Side-chain replacements in a nanobody modelled against a MazF-like toxin

The starting design was a nanobody (VHH) modelled against a loop-rich surface of a PemK-like, MazF-like toxin from a type II toxin-antitoxin system of Burkholderiales. All structures and effects reported here came from a computational model and have not been verified by measurement. Residues are numbered sequentially along each chain, not by an antibody scheme.

Target: MAAPSKDGRIQPGCTLLIPSGPNGKSHLFVVVMDSRVINGQEHLLLASFSTVKKDLPHDKTCLVKANEHPFVHVESFVSYSQLRSETVEHVLARLDDGVFTVKSAISTTLLARIKAGLTAGRVPRYIKDDWGV

Starting design: QVQLVESGGGLVQAGGSLRLSCAASGFTSSKRSVWWYRQAPGKEREWVAAIHIGGNTYWYADSVKGRFTISRDNAKNTVYLQMNSLKPEDTAVYYCNVHEIEDAGSFIDYWGQGTQVTVSA

Structure prediction before any mutation:
Amino acid sequence: MAAPSKDGRIQPGCTLLIPSGPNGKSHLFVVVMDSRVINGQEHLLLASFSTVKKDLPHDKTCLVKANEHPFVHVESFVSYSQLRSETVEHVLARLDDGVFTVKSAISTTLLARIKAGLTAGRVPRYIKDDWGV
Amino acid sequence: QVQLVESGGGLVQAGGSLRLSCAASGFTSSKRSVWWYRQAPGKEREWVAAIHIGGNTYWYADSVKGRFTISRDNAKNTVYLQMNSLKPEDTAVYYCNVHEIEDAGSFIDYWGQGTQVTVSA
Repeated sequence: MAAPSKDGRIQPGCTLLIPSGPNGKSHLFVVVMDSRVINGQEHLLLASFSTVKKDLPHDKTCLVKANEHPFVHVESFVSYSQLRSETVEHVLARLDDGVFTVKSAISTTLLARIKAGLTAGRVPRYIKDDWGV
Repeated sequence: QVQLVESGGGLVQAGGSLRLSCAASGFTSSKRSVWWYRQAPGKEREWVAAIHIGGNTYWYADSVKGRFTISRDNAKNTVYLQMNSLKPEDTAVYYCNVHEIEDAGSFIDYWGQGTQVTVSA
């Protein structure tokens, strides 16, 4: 049996639909890279997309075209400022109880672009420190 | 009121075909994605196919690619899953799952109650 961090639902490029509050809203997150041990526990690095809006500033590091994924209906950008580090244990528990839902993976090309943007995007300090980016 | 009704399940011999339907009502936006999921006994629910309602873009899981085809009839507000060359491992409850865009980063998630597909050897 593979280690929990090798679970096929949480490999780089996999996507998860994650509840974002009490109002029934959810957001799509992408597993950005292989898990890493942080403070003794395996963690995942998760990234989400936000819609590009006219006349609002946005991080242009990694733009995502409409229809590049079933959840990208209009031009969007990767929200590097909203990167999340979550334990593998927590994510798998939420997948097992149905709170998180697996969706289709992103393309290998889009994943590579997201990873490349980790050095240029507006990444939170604690993420940079924990993940060495 | 949002309503999702799956139909078209049943018993079929291996190598056969079935067509599932997901009839949707109560939505006010064409900005929706429709997904087919399936869940076999003792297994995790897994996605099978997806479509954007407002476009002609389709996605398939590797396990069904080339055998299943997702399509839509916008006049009937219905999404179909044509399942060909069925195998016993396709046996599962099939669910329709709809995501409606609410704002720039969030979706409202709706599930149907499912339809049973059983493929005999």

The binder's W35, H52 and W59 gathered around target P70, while its Y37, N97 and H99 formed hydrogen bonds with target K103. CDR3 ran alongside target K25, S26 and H27, and framework E44 made a salt bridge with target R9. Each mutant was compared with the parent sequence, meaning the best design up to that point.

The first mutant, H52E in CDR2, gave a predicted loss. The histidine had lain against target N67, P70 and H73, hydrogen bonding to N67 and the P70 backbone. The mutant could not be placed reliably on the target. Glutamate brings a negative charge and cannot donate a hydrogen bond to a backbone carbonyl, which may explain the result.

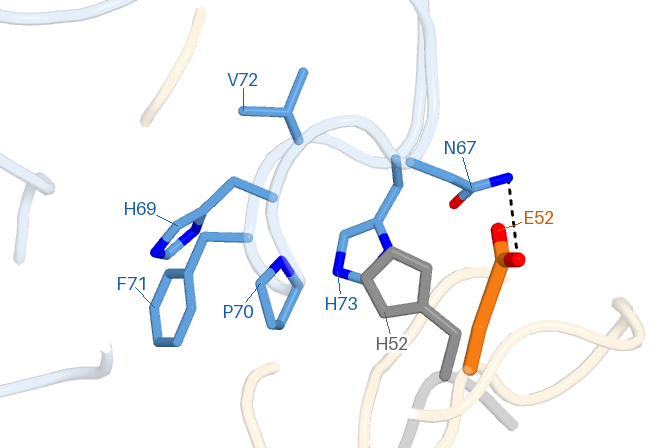
Binder replacement H52E near target N67, P70 and H73, with the old side chain in gray, the new one in orange and target residues in blue. Each close-up shows one of several predicted models, with close polar atoms joined by dashes; the text follows the consensus of the predictions, so the two can differ.

H99G, in CDR3, was predicted to bind worse. H99 had rested against target F71 and K103 and hydrogen bonded to the lysine. The mutant's placement was uncertain, but removing the side chain plausibly left a gap beside F71 and loosened the base of the loop.

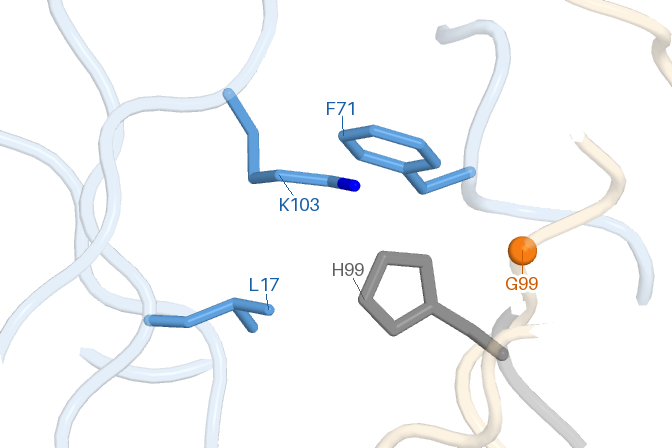
Binder replacement H99G with target L17, F71 and K103.

For S106R, also in CDR3, the predicted effect was negative. The serine had sat against target K25, and no dependable binding arrangement emerged with arginine. A long, positively charged side chain next to a lysine could suffer both crowding and repulsion.

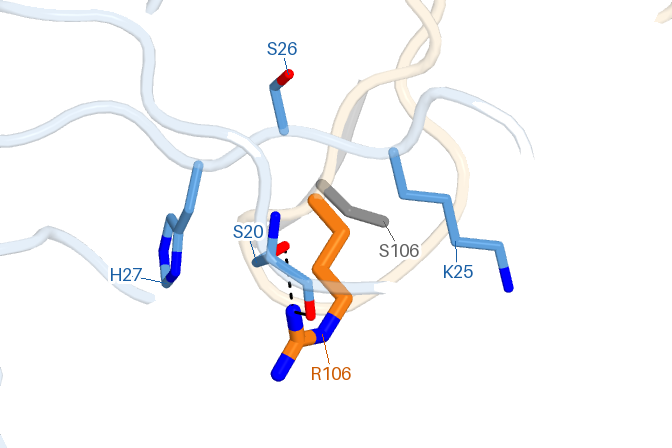
Binder replacement S106R with target S20, K25, S26 and H27.

The CDR3 replacement F107W came out behind in the prediction. F107 had lain against target F71 while its backbone hydrogen bonded to that of target S26. The model did not settle on a position for the mutant. The larger indole ring may not have fitted without displacing that backbone pairing.

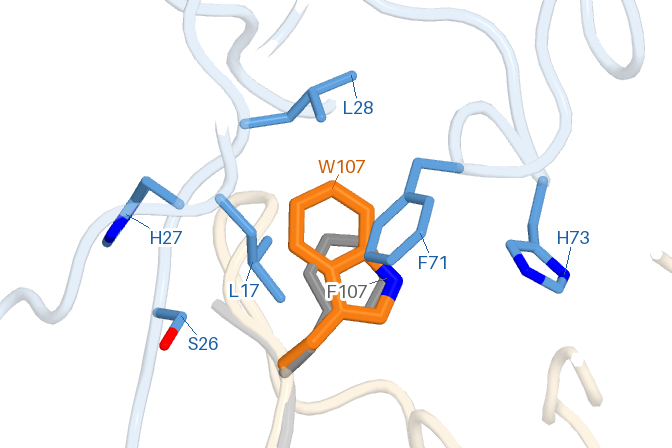
Binder replacement F107W with target L17, S26, H27 and F71.

Combining S33G in CDR1 with D109L in CDR3 produced a predicted loss. S33 had only grazed target P70 and H73, and D109 had been at the fringe of target L17. The mutant lacked a reliable placement. Such faint contacts did not explain the loss, and neither replacement could be singled out.

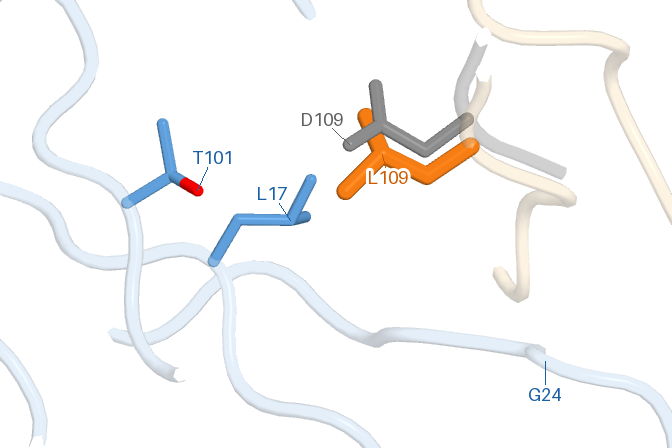
Binder replacement D109L with target L17, G24 and T101.

H52N, in CDR2, gave a predicted gain and became the parent sequence. Of the histidine's partners, asparagine kept only target N67, without the hydrogen bond. Binder I53 moved against target H73, while binder A50 left target P70 and binder Y37 no longer pressed against target K103. These contacts did not obviously account for the gain. Taken with H52E, the result suggested that the site suited a compact, neutral side chain able to donate a hydrogen bond.

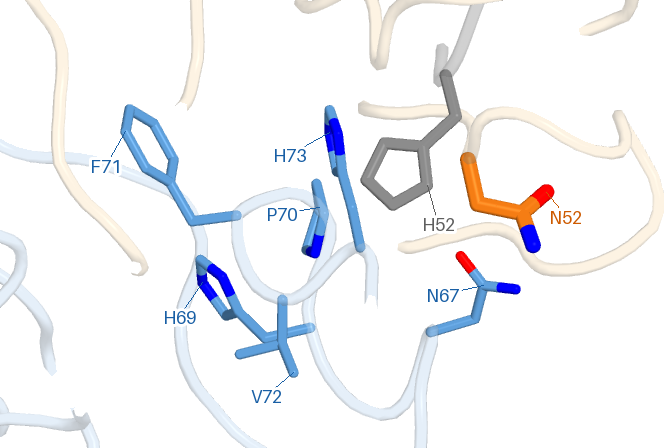
Binder replacement H52N with target N67, P70 and H73.

S33A in CDR1 together with A104R in CDR3 was predicted to bind far worse. In the new parent, S33 touched target P70 and hydrogen bonded to its backbone, while A104 lay against target F49 and made a backbone hydrogen bond with target L28. The mutant could not be positioned with confidence. Losing the serine hydroxyl, forcing arginine into a small space, or both could have been responsible.

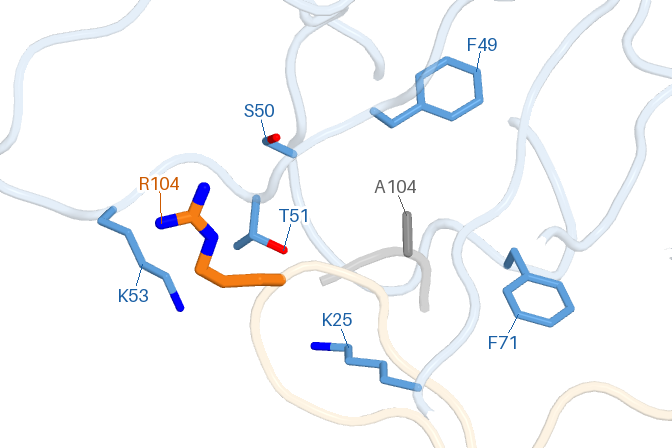
Binder replacement A104R, overlaid on the parent's pose, with target K25, F49, K53 and F71.

A large predicted loss followed E102V in CDR3. In the parent, E102 reached target K25 through a backbone hydrogen bond, and the mutant's binding arrangement was unresolved. Valine could in principle keep that bond, so the cause may have been its branched shape or the removal of a negative charge near K25, with which E102 had formed a salt bridge in the starting design.

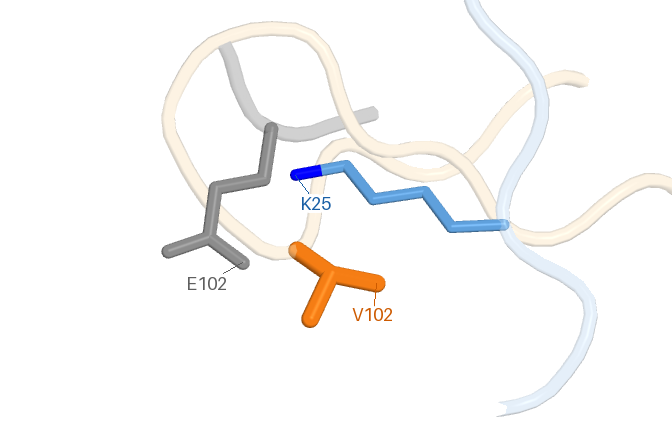
Binder replacement E102V, overlaid on the parent's pose, with target K25.

H99V, in CDR3, came out ahead in the prediction and was carried forward. Valine gave up the histidine's contact and hydrogen bond with target K103 but stayed against target F71, and binder D109 settled onto target L17. Since glycine had fared worse here, the position appeared to need nonpolar bulk beside F71 more than a bond to the lysine.

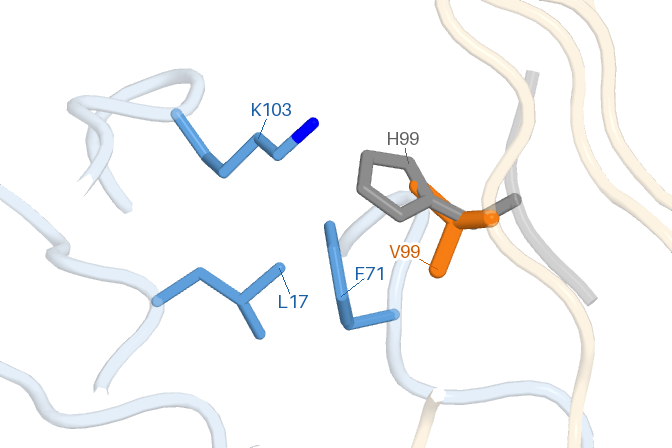
Binder replacement H99V with target L17, F71 and K103.

With R32V in CDR1 and A104G in CDR3, the predicted effect was positive, and both entered the parent sequence. Neither arginine nor valine at position 32 made lasting contact with the target. A104 had by then only brushed target H27 and K53, and glycine had no consistent partner. The contacts therefore left the gain unexplained, and it could not be assigned to either replacement.

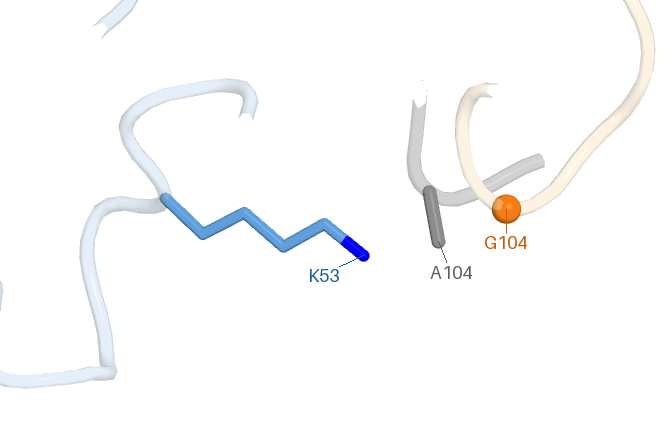
Binder replacement A104G with target K53.

The CDR3 replacement D109S was predicted to bind better and was retained. Aspartate had lain against target L17, whereas serine only skimmed it, and binder F107 also lost contact with L17. The benefit may have come from removing a charged group from beside a hydrophobic side chain, where it would be poorly solvated.

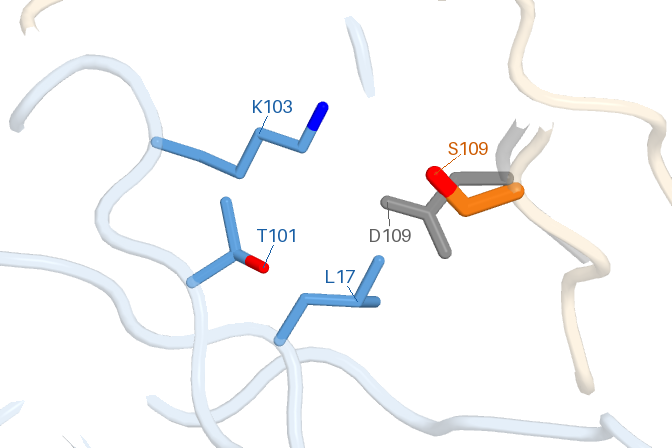
Binder replacement D109S with target L17, T101 and K103.

I53L in CDR2 combined with S109N in CDR3 fell far behind in the prediction. I53 had lightly touched target H73, and leucine made no persistent contact. Asparagine sat more firmly against target L17 than serine had, and binder F107 returned to L17 as well. Closer contact with L17 thus did not ensure a better design, although the two replacements were not tested separately.

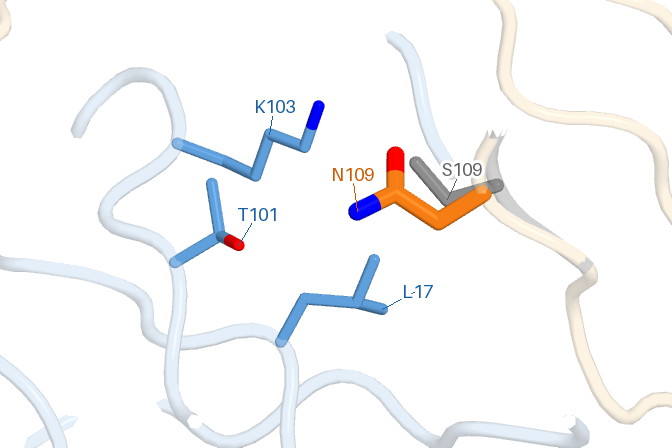
Binder replacement S109N with target L17, T101 and K103.

The adjacent CDR3 replacements G105P and S106G resulted in a predicted loss. G105 had made only marginal contact with target H27, while S106 had rested against target K25 and H27. In the mutant, the backbones of binder P105 and D103 hydrogen bonded to K25, but G106 merely grazed target K25, S26 and H27. The new bonds apparently did not offset the missing serine or the constraint imposed by proline, whose effects could not be separated.

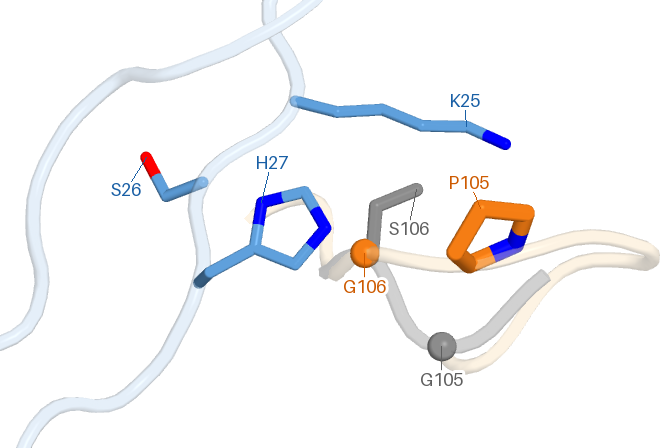
Binder replacements G105P and S106G with target K25, S26 and H27.

For S106D, in CDR3, the predicted effect was negative. Serine had lain against target K25 and H27; aspartate stayed against K25 and formed hydrogen bonds with target S20 and H27. These may not have repaid the cost of partly burying a charge. With both arginine and aspartate disfavored, the position seemed to prefer a small, neutral side chain.

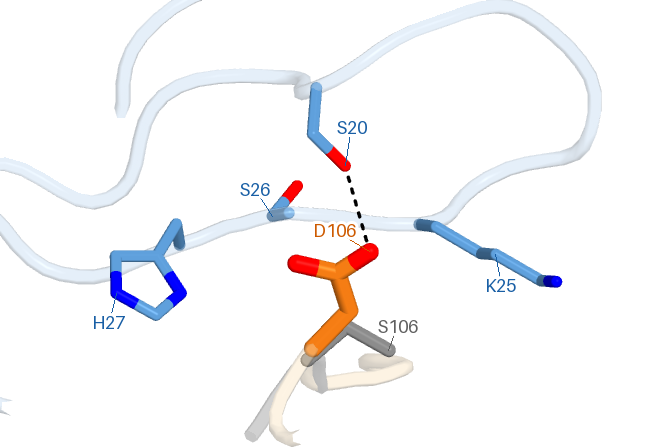
Binder replacement S106D with target S20, K25, S26 and H27.

I101L, in CDR3, brought a predicted gain and was kept. Both isoleucine and leucine lay against target H73. With leucine, binder K31 also reached H73, binder W47 met target K103, and binder N52 hydrogen bonded to the target P70 backbone, while binder W59 lost contact with target N67. Moving the side-chain branch farther from the backbone may have let the neighboring loops seat more closely.

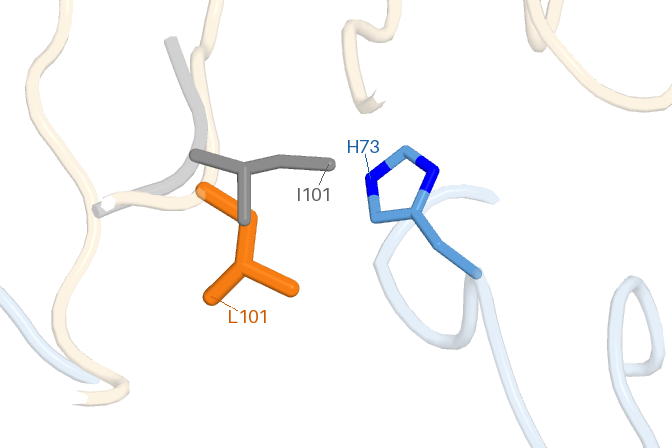
Binder replacement I101L with target H73.

This mutant was the best design overall, carrying R32V, H52N, H99V, I101L, A104G and D109S. It was predicted to bind far better than the starting design, and its interface was modelled with confidence.

Final design: QVQLVESGGGLVQAGGSLRLSCAASGFTSSKVSVWWYRQAPGKEREWVAAINIGGNTYWYADSVKGRFTISRDNAKNTVYLQMNSLKPEDTAVYYCNVVELEDGGSFISYWGQGTQVTVSA

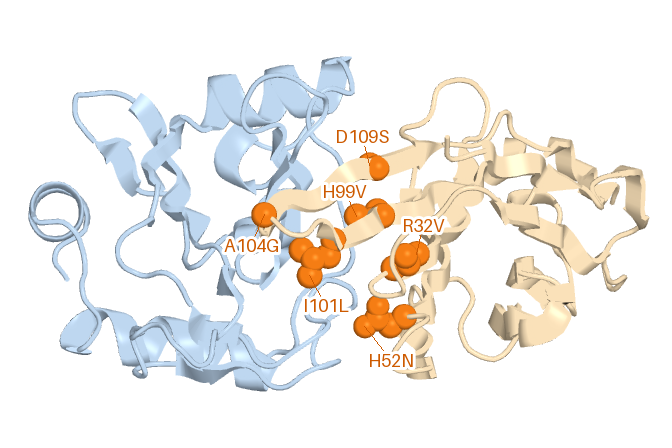
The final complex, with the target in pale blue, the binder in pale orange and side chains that differ from the starting design as orange spheres.

The predictions favored a binder that covered target P70, F71 and H73 with aromatic and aliphatic side chains: W35 and W59 at P70, V99 and F107 at F71, and L101 at H73. Neutral polar groups supplied hydrogen bonds, from binder N52 to target N67 and the P70 backbone, and from binder Y37 and N97 to target K103. Binder E102 and E44 paired with target K25 and R9, and the binder's F107 backbone paired with that of target S26. Framework contacts, W35, W59 and N97 were never varied, so their importance was inferred from the structures alone. Serine was the favored residue at binder positions 106 and 109. The predictions argued against glutamate at binder position 52, either charge at 106, glycine at 99, tryptophan at 107 and valine at 102, and showed that added hydrogen bonds did not by themselves make a design better.